Mutations in a nanobody against a bacterial nucleotidyl transferase domain protein

The target is a bacterial polymerase nucleotidyl transferase domain-containing protein.

Target sequence: MKGYFTMPLNQLMKILKSLEYEVHRKYKAELKGIFGSHAREEASGSSDIDLLVESDNGATLLDLSELGNFLEEKLERKVDLVCQSTLLEEIRPYIYNDLVLL

Starting nanobody, numbered sequentially rather than by an antibody scheme: QLQLVESGGGLVQAGGSMRLSCAASGSIAGYQMGWHRQAPGKQRELVAAIRGDSTFYDDSVKGRFTISRDNTKNTVYLQMNSLKVEDTAVYYCARRERYDSSESYWGQGTQVTVSS

Modelled complex:
Amino acid sequence: MKGYFTMPLNQLMKILKSLEYEVHRKYKAELKGIFGSHAREEASGSSDIDLLVESDNGATLLDLSELGNFLEEKLERKVDLVCQSTLLEEIRPYIYNDLVLL
Amino acid sequence: QLQLVESGGGLVQAGGSMRLSCAASGSIAGYQMGWHRQAPGKQRELVAAIRGDSTFYDDSVKGRFTISRDNTKNTVYLQMNSLKVEDTAVYYCARRERYDSSESYWGQGTQVTVSS
Repeated sequence: MKGYFTMPLNQLMKILKSLEYEVHRKYKAELKGIFGSHAREEASGSSDIDLLVESDNGATLLDLSELGNFLEEKLERKVDLVCQSTLLEEIRPYIYNDLVLL
Repeated sequence: QLQLVESGGGLVQAGGSMRLSCAASGSIAGYQMGWHRQAPGKQRELVAAIRGDSTFYDDSVKGRFTISRDNTKNTVYLQMNSLKVEDTAVYYCARRERYDSSESYWGQGTQVTVSS
């Protein structure tokens, strides 16, 4: 099924900002920003939402996995989470060049 | 056409401090502003960014650098403390455009050299 409306960047940001407290409280994470095709406003209806996050001390891989599921439910789209602290140096420019802060 | 002019760079000893300024010829309010740096032989990398009350720092500078802005002066600052030799680079100011998020206005850059 193609041709569904893409979520405009400003709408995506509003939704994510509204979730920041719950994300921090339940999943021990901070939403840092959006990158990739949505940040460039080049997303199609099938594009994944690429998010940069930072995990708090004590966060587990389960917390991150459950955060992904939570955001996919709220956004009704696939979400790819990238944790800032685990970024390889060679990949950082590709993420940072697109980064839109929440 | 927006112009960005960086200043404040120079030579400093390791452990020292330096403050960079980026004067814009137009409004910075409502825009994401960033400081990037490019060391010899490396790709330009984002160092810090600010939008509204939100800030971002690359892990290599977190705790040592502070980005700030003064919207009344259309100026963005980068306070750099506890400088290391690896901070040596040309530092660029950027304003991210809202109409084409892959586009930014860039300054000409200011050299920061940290000596051991």

All structures and binding changes here are computational predictions, and none has been checked by experiment.

Applied to the starting design, which is the first parent, R51V/R96K is predicted to disfavor binding. Binder R51, in CDR2, lies against target L101 and hydrogen-bonds to its backbone; valine keeps only the nonpolar contact. Binder R96, in CDR3, bonds to the backbone of target A39 and rests on target V100, whereas the lysine only grazes target N97 to V100. The nanobody also shifts on the target, perhaps because these backbone bonds are gone. The parent is kept.

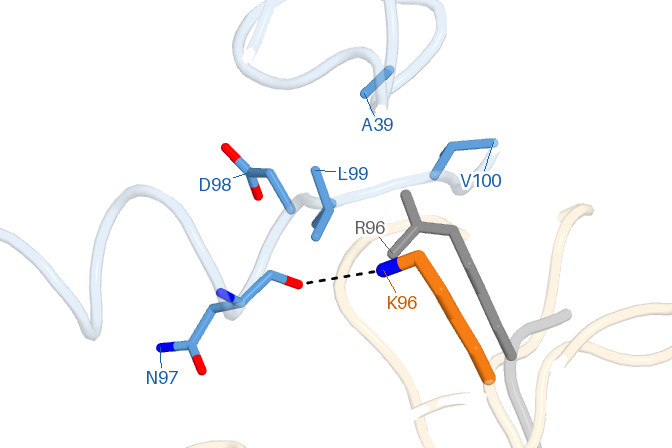
R96K beside target A39 and N97 to V100, with the old side chain in gray, the new one in orange and target residues in blue. The close-ups each come from a single predicted structure, whose polar contacts are dashed; the text counts only contacts that most of the models share.

When introduced into the parent, R96K/S104T has essentially no effect on predicted binding. Binder K96 trades the arginine's contacts for a hydrogen bond to the backbone of target N97, and CDR3 position 104 makes no lasting contact as serine or threonine. Lysine thus seems tolerable at 96, which points to R51V as the likelier cause of the previous loss. Neither mutation is carried forward.

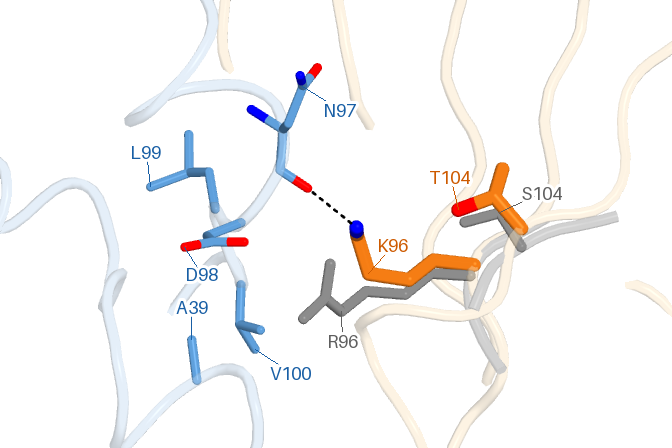
R96K/S104T, shown with target A39 and N97 to V100.

The thing to know about R96K/D100S/E103Y is that it strengthens the modelled interaction. Binder K96 now bonds to the backbone of target L99. Further along CDR3, S100 brushes target L9 and V100, where the aspartate had no stable contact, and position 103 stays unengaged. Binder S101 settles against target A39 and D98, and the backbone of binder T55 bonds to target K32, while binder A49 leaves target L101 and binder D58 loses its bond to target Y96. Removing two negative charges may help CDR3 sit near acidic target residues, but no one mutation can be credited. This variant becomes the parent.

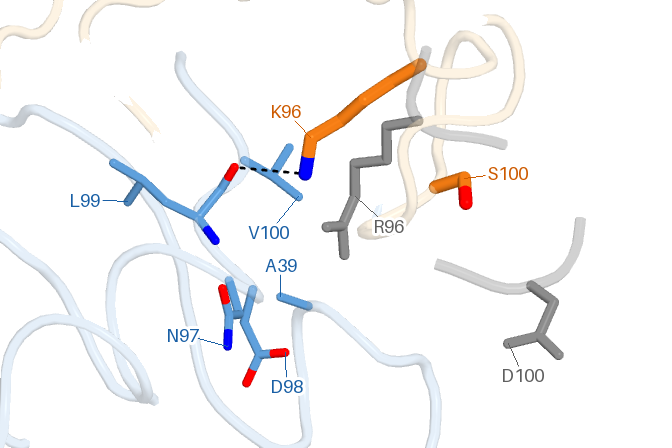
R96K/D100S, shown with target A39 and N97 to V100.

Judged against the new parent, the I50D/R51K/F56Y variant's predicted hold on the target is far looser. It has no reliable bound position, so only the old CDR2 contacts offer clues. Binder F56 sits among target L52, Q84, Y96, L99 and L101, a largely nonpolar patch that may not accept an extra hydroxyl. I50D puts a charge where isoleucine skimmed target L101, and lysine at 51 may not reproduce arginine's bond to that residue's backbone. Any of these could be responsible, and all are dropped.

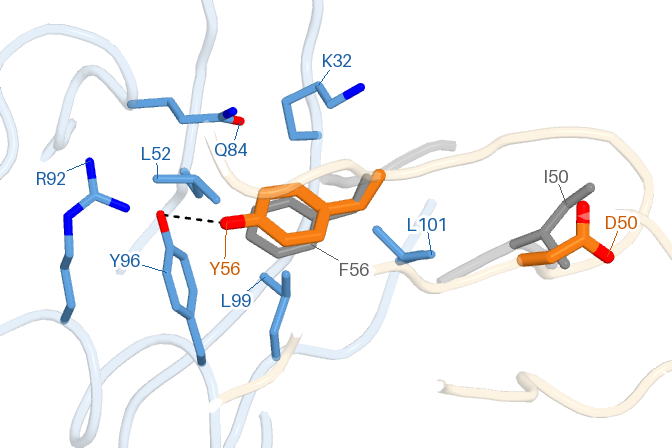
F56Y/I50D, shown with target K32, L52, Q84, R92, Y96, L99 and L101.

Applied to the parent, R51F/Y99T is expected to disfavor binding strongly, and it too cannot be placed on the target with confidence. In the parent, binder R51 touches target M13 and L101 and bonds to the L101 backbone, which a phenylalanine side chain cannot do. Binder Y99, in CDR3, rests on target N10 and M13, and threonine has less reach. The two effects cannot be separated, and the parent stays.

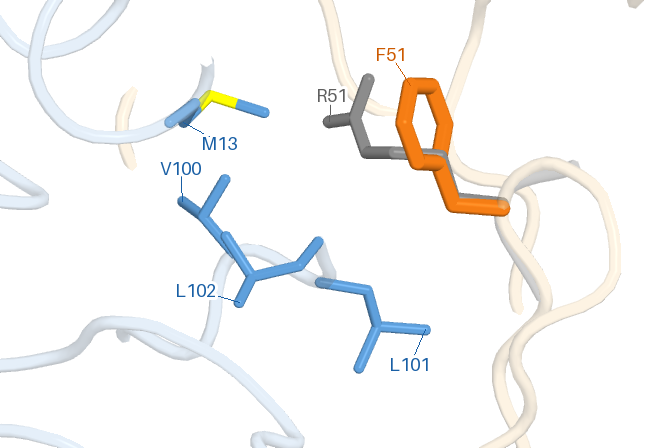
R51F, with the variant laid onto the parent's pose, beside target M13, V100, L101 and L102.

When introduced into the parent, D53G/S102P improves predicted binding. Neither CDR2 position 53 nor CDR3 position 102 has a lasting target contact before or after, so direct contacts do not explain the gain. Elsewhere, binder D58 recovers its hydrogen bond to target Y96. Glycine allows unusual backbone angles and proline restricts them, so the loops may take up their bound shapes more easily. Both mutations pass into the parent.

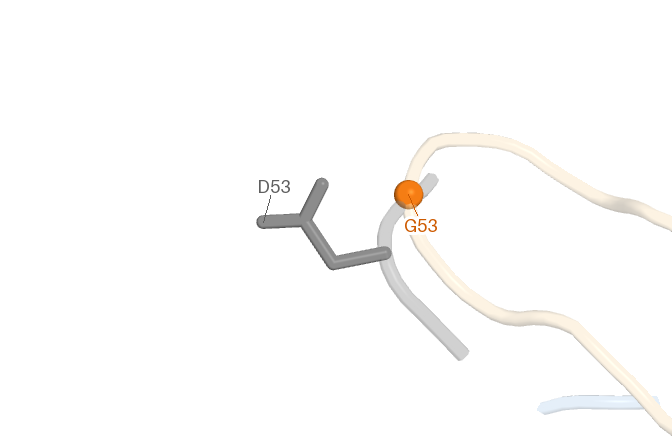
D53G, with no target residue near enough to be drawn.

The thing to know about R51L/S100Y is that it greatly weakens the computed interaction. No dependable complex emerges. Leucine could cover target L101 as binder R51 does, but has no side-chain donor for its backbone. Binder S100 lies against target E41 in this parent, and a tyrosine ring may be too large for that spot. The variant is set aside.

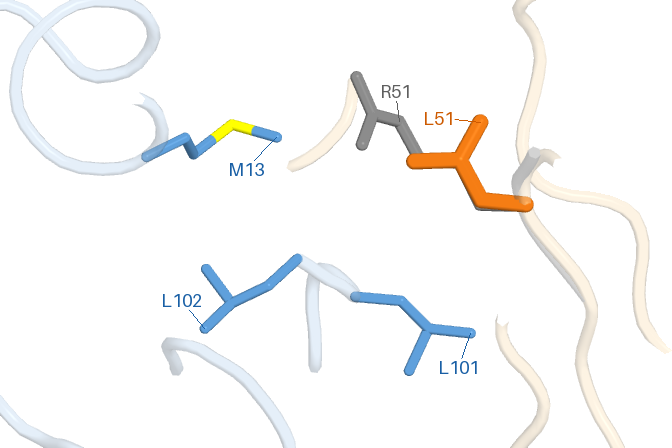
R51L, with the variant laid onto the parent's pose, beside target M13, L101 and L102.

Compared with the parent, the R98D/Y99N variant has a firmer predicted hold on the target. Binder Y99 rested on target N10, while the smaller asparagine fits against target M13 and V100. Binder position 98 has no stable contact with either charge. CDR2 also engages more fully: R51 adds a bond to the backbone of target L102, S54 meets target L101 and F56 reaches target K32. A compact residue at 99 may let the nanobody seat more closely, though the charge reversal could also contribute. This variant is the new parent.

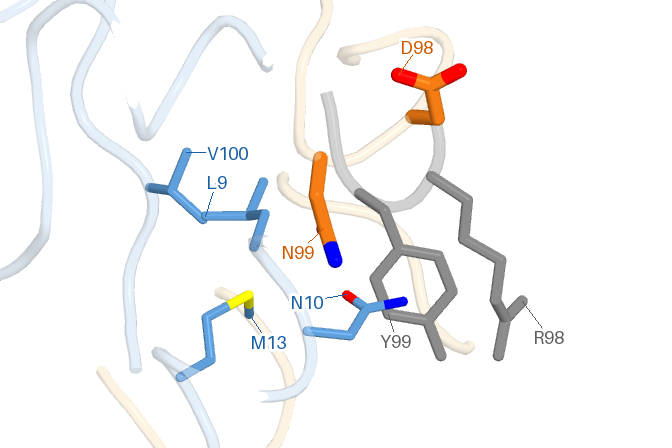
Y99N/R98D, shown with target L9, N10, M13 and V100.

Applied to this parent, R51V/N99Y disfavors binding in the prediction. Binder V51 still touches target L101 but gives up the backbone bonds to target L101 and L102. Binder Y99 keeps target M13 and loses target V100. Binder S54 also parts from target K17 and L101, and a new hydrogen bond from binder S100 to target E41 apparently does not make up the difference. The parent is unchanged.

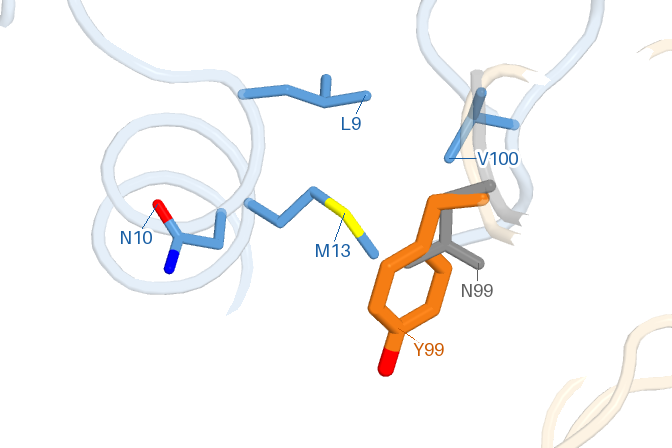
N99Y, shown with target L9, N10, M13 and V100.

Introducing K96R/N99Y, which restores two starting residues, severely impairs predicted binding. Binder K96 bonds to the backbone of target D98 and L99, and arginine bonds instead to that of target A39, N97 and D98. Binder Y99 leaves target M13 and V100 and only skims target E41. The CDR2 contacts that arrived with R98D/Y99N disappear, although binder R51 gains target M13 and binder P102 gains target N97. Local hydrogen bonding at 96 seems to matter less than how both loops are seated. Neither mutation is kept.

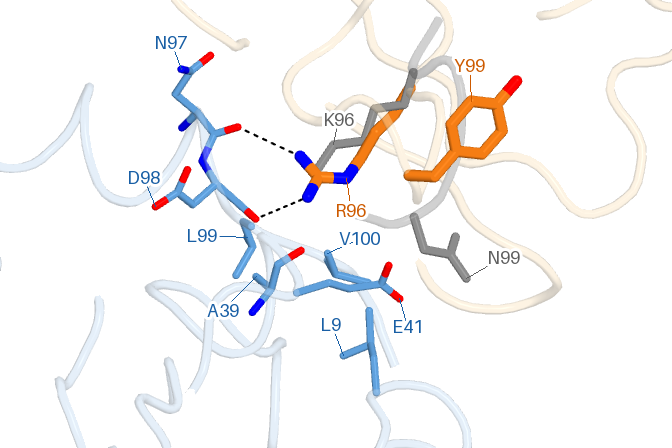
K96R/N99Y, shown with target L9, A39, E41 and N97 to V100.

The main point about R51I/S100H is that it sharply weakens the modelled interaction. Binder I51 retains the contact with target L101 without the backbone bonds to target L101 and L102, while binder H100 lies against target R40 and E41 just as serine did. Binder S54, K96 and N99 lose their respective contacts with target L101, D98 and M13, and framework K62 gains a salt bridge to target E54. The contacts make R51I the stronger suspect, without clearing the histidine. The parent stays.

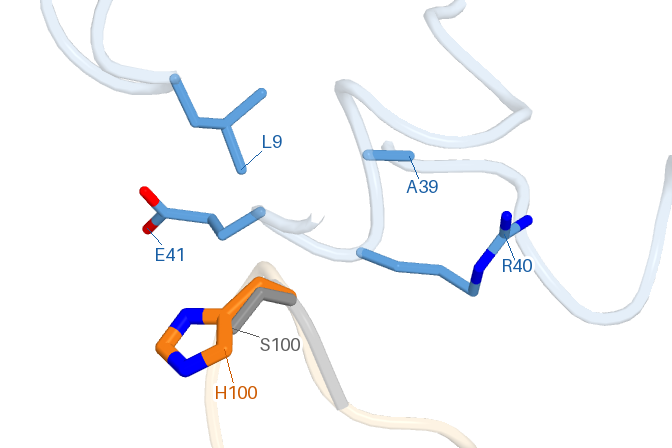
S100H, shown with target L9, A39, R40 and E41.

Judged against the parent, the Q32L/R51I/T55Y variant's hold is predicted to be much looser, and its bound position is uncertain. Binder Q32, in CDR1, hydrogen-bonds to the backbone of target L99 and L101, so together with binder R51 it grips the end of the target chain. Leucine and isoleucine remove the polar groups on which that grip probably depends. Binder T55, in CDR2, only grazes target L101, and the tyrosine's effect is unclear. The variant is dropped.

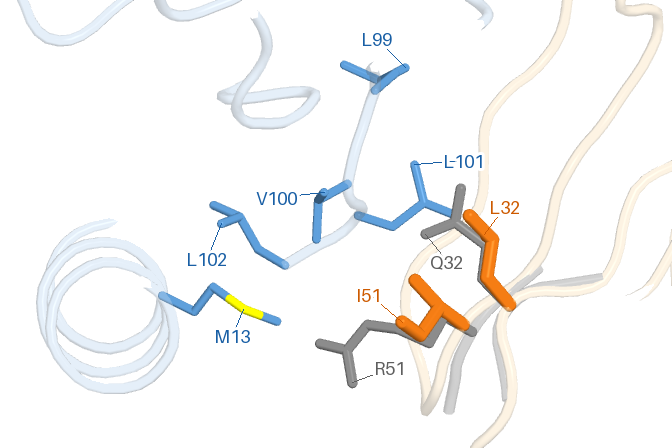
R51I/Q32L, with the variant laid onto the parent's pose, beside target M13 and L99 to L102.

Applied to the parent, I50L/S54G/N99G strongly disfavors predicted binding. Binder position 50 stays at the fringe of target L101. Binder S54 bonds to target K17 and touches target L101, whereas glycine only brushes target L101 and L102. Likewise, binder G99 loses target M13 and keeps just a faint contact with target V100. The backbone bonds from binder R51 to target L102 and from binder K96 to target D98 also go, despite gains at binder T55 and K62. Small size alone does not appear to be enough at these sites, and the parent is retained.

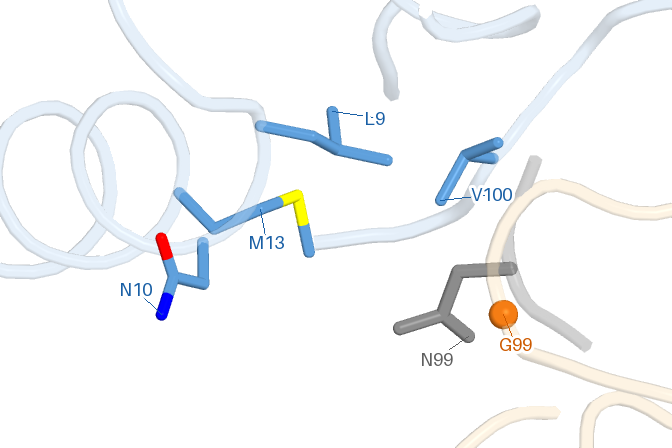
N99G, shown with target L9, N10, M13 and V100.

When introduced into the parent, N99Y/S100Q impairs computed binding. Binder Y99 keeps target M13 and V100 and adds target L9, while binder Q100 keeps target E41 and exchanges target R40 for L9. That packing does not itself explain a loss. Binder K96, however, no longer bonds to the backbone of target D98, so the larger side chains may displace CDR3. Neither is carried forward.

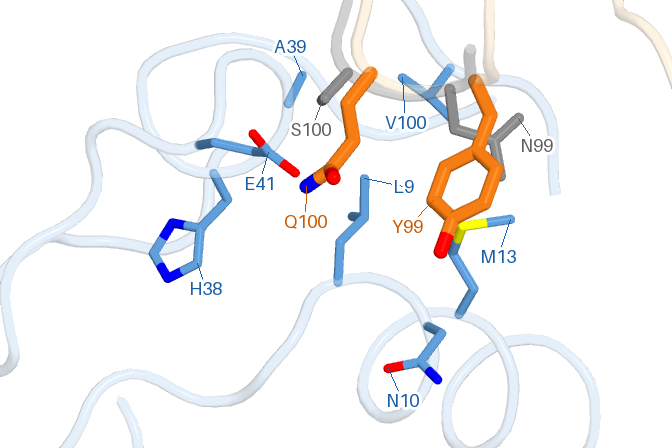
S100Q/N99Y, shown with target L9, N10, M13, H38, A39, E41 and V100.

The thing to know about G52N/K96R/S100D is that it is expected to weaken the interaction. Binder position 52, in CDR2, remains unengaged. Binder R96 keeps the backbone bond to target D98, swaps target L99 for A39 and touches target V100. Where binder S100 rested on target R40 and E41, aspartate brings a negative charge near target E42, a plausible source of repulsion. Binder R51 also releases target L102, and binder S54 releases target K17 and L101. The parent stays.

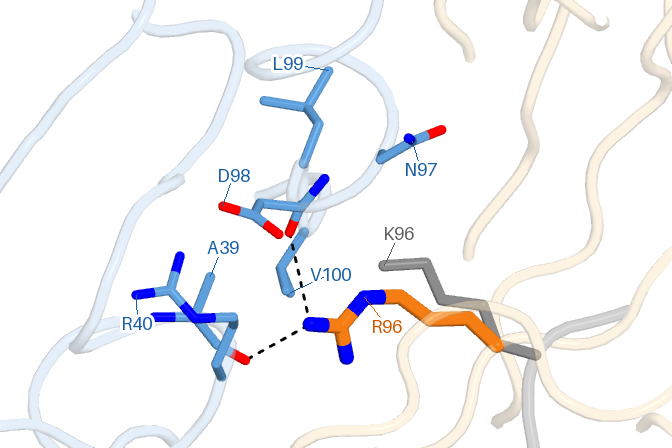
K96R, shown with target A39, R40 and N97 to V100.

Set beside the parent, the R51Y/S54K variant has a looser predicted hold. Binder Y51 covers target L101 but makes none of arginine's backbone bonds. Binder K54 forms a salt bridge with target E20 and touches target L102, replacing serine's contacts with target K17 and L101. In CDR3, K96 loses target D98 and N99 loses target V100. Any benefit from the new charge pair seems too small to offset these losses, and the variant is set aside.

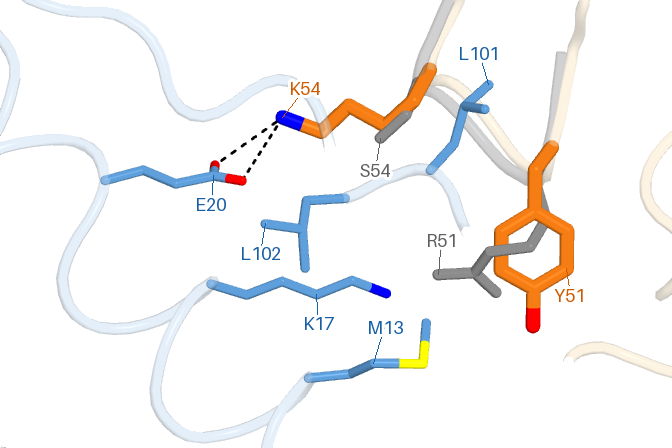
S54K/R51Y, shown with target M13, K17, E20, L101 and L102.

Applied to the parent, R51L/K96R is predicted to disfavor binding heavily. Binder L51 keeps only the nonpolar contact with target L101, and binder R96 merely skims target N97 to V100, without the lysine's backbone bonds. Both positions stop hydrogen-bonding to the end of the target chain, which probably accounts for the large loss. The parent is kept.

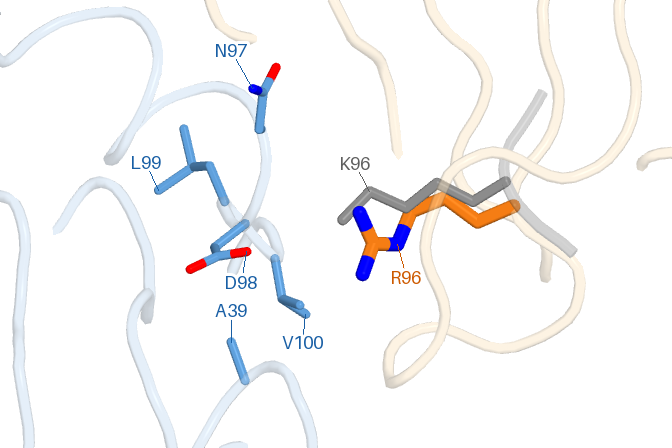
K96R, shown with target A39 and N97 to V100.

The best design overall is the parent established by R98D/Y99N. It carries D53G/R96K/R98D/Y99N/D100S/S102P/E103Y, is predicted to bind far better than the starting nanobody, and has a confidently modelled interface.

Final sequence: QLQLVESGGGLVQAGGSMRLSCAASGSIAGYQMGWHRQAPGKQRELVAAIRGGSTFYDDSVKGRFTISRDNTKNTVYLQMNSLKVEDTAVYYCARKEDNSSPYSYWGQGTQVTVSS

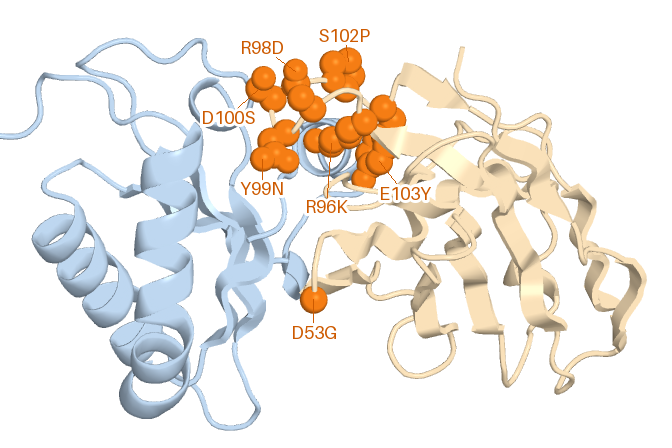
The whole final complex, with the target in pale blue, the binder in pale orange and side chains that differ from the start as orange spheres.

The predictions favor a binder that hydrogen-bonds to the backbone of target D98 to L102 while covering the nonpolar side chains there. Binder Q32, R51 and K96 supply those bonds, so these positions call for long polar side chains. The case for R51 is the strongest: every variant replacing it fares worse, whether with an aliphatic residue, an aromatic one or lysine, though each also carries other mutations. Lysine at 96 shows no clear advantage at first, but every later variant restoring arginine loses ground.

Beside this grip, the modelled interface uses an aromatic F56 on the patch around target L52, Y96, L99 and L101, supported by binder L46 on target Y96 and binder A49 on target L101. Binder D58 pairs with target R92 and Y96, binder D59 and the Y57 backbone bond to target Q84, and binder S54 bonds to target K17. Most of these positions are never varied, so their roles rest on the structure alone.

In CDR3, the predictions favor compact polar residues, with N99 against target M13 and V100 and S100 against target R40 and E41. Binder G53, D98, P102 and Y103 belong to favorable combinations without steady contacts of their own. The changes to avoid, all inferred from combined mutations, are replacing the backbone-binding side chains with nonpolar ones, adding bulk at binder 99 or 100, placing an acid at binder 100, and cutting binder 54 and 99 back to glycine.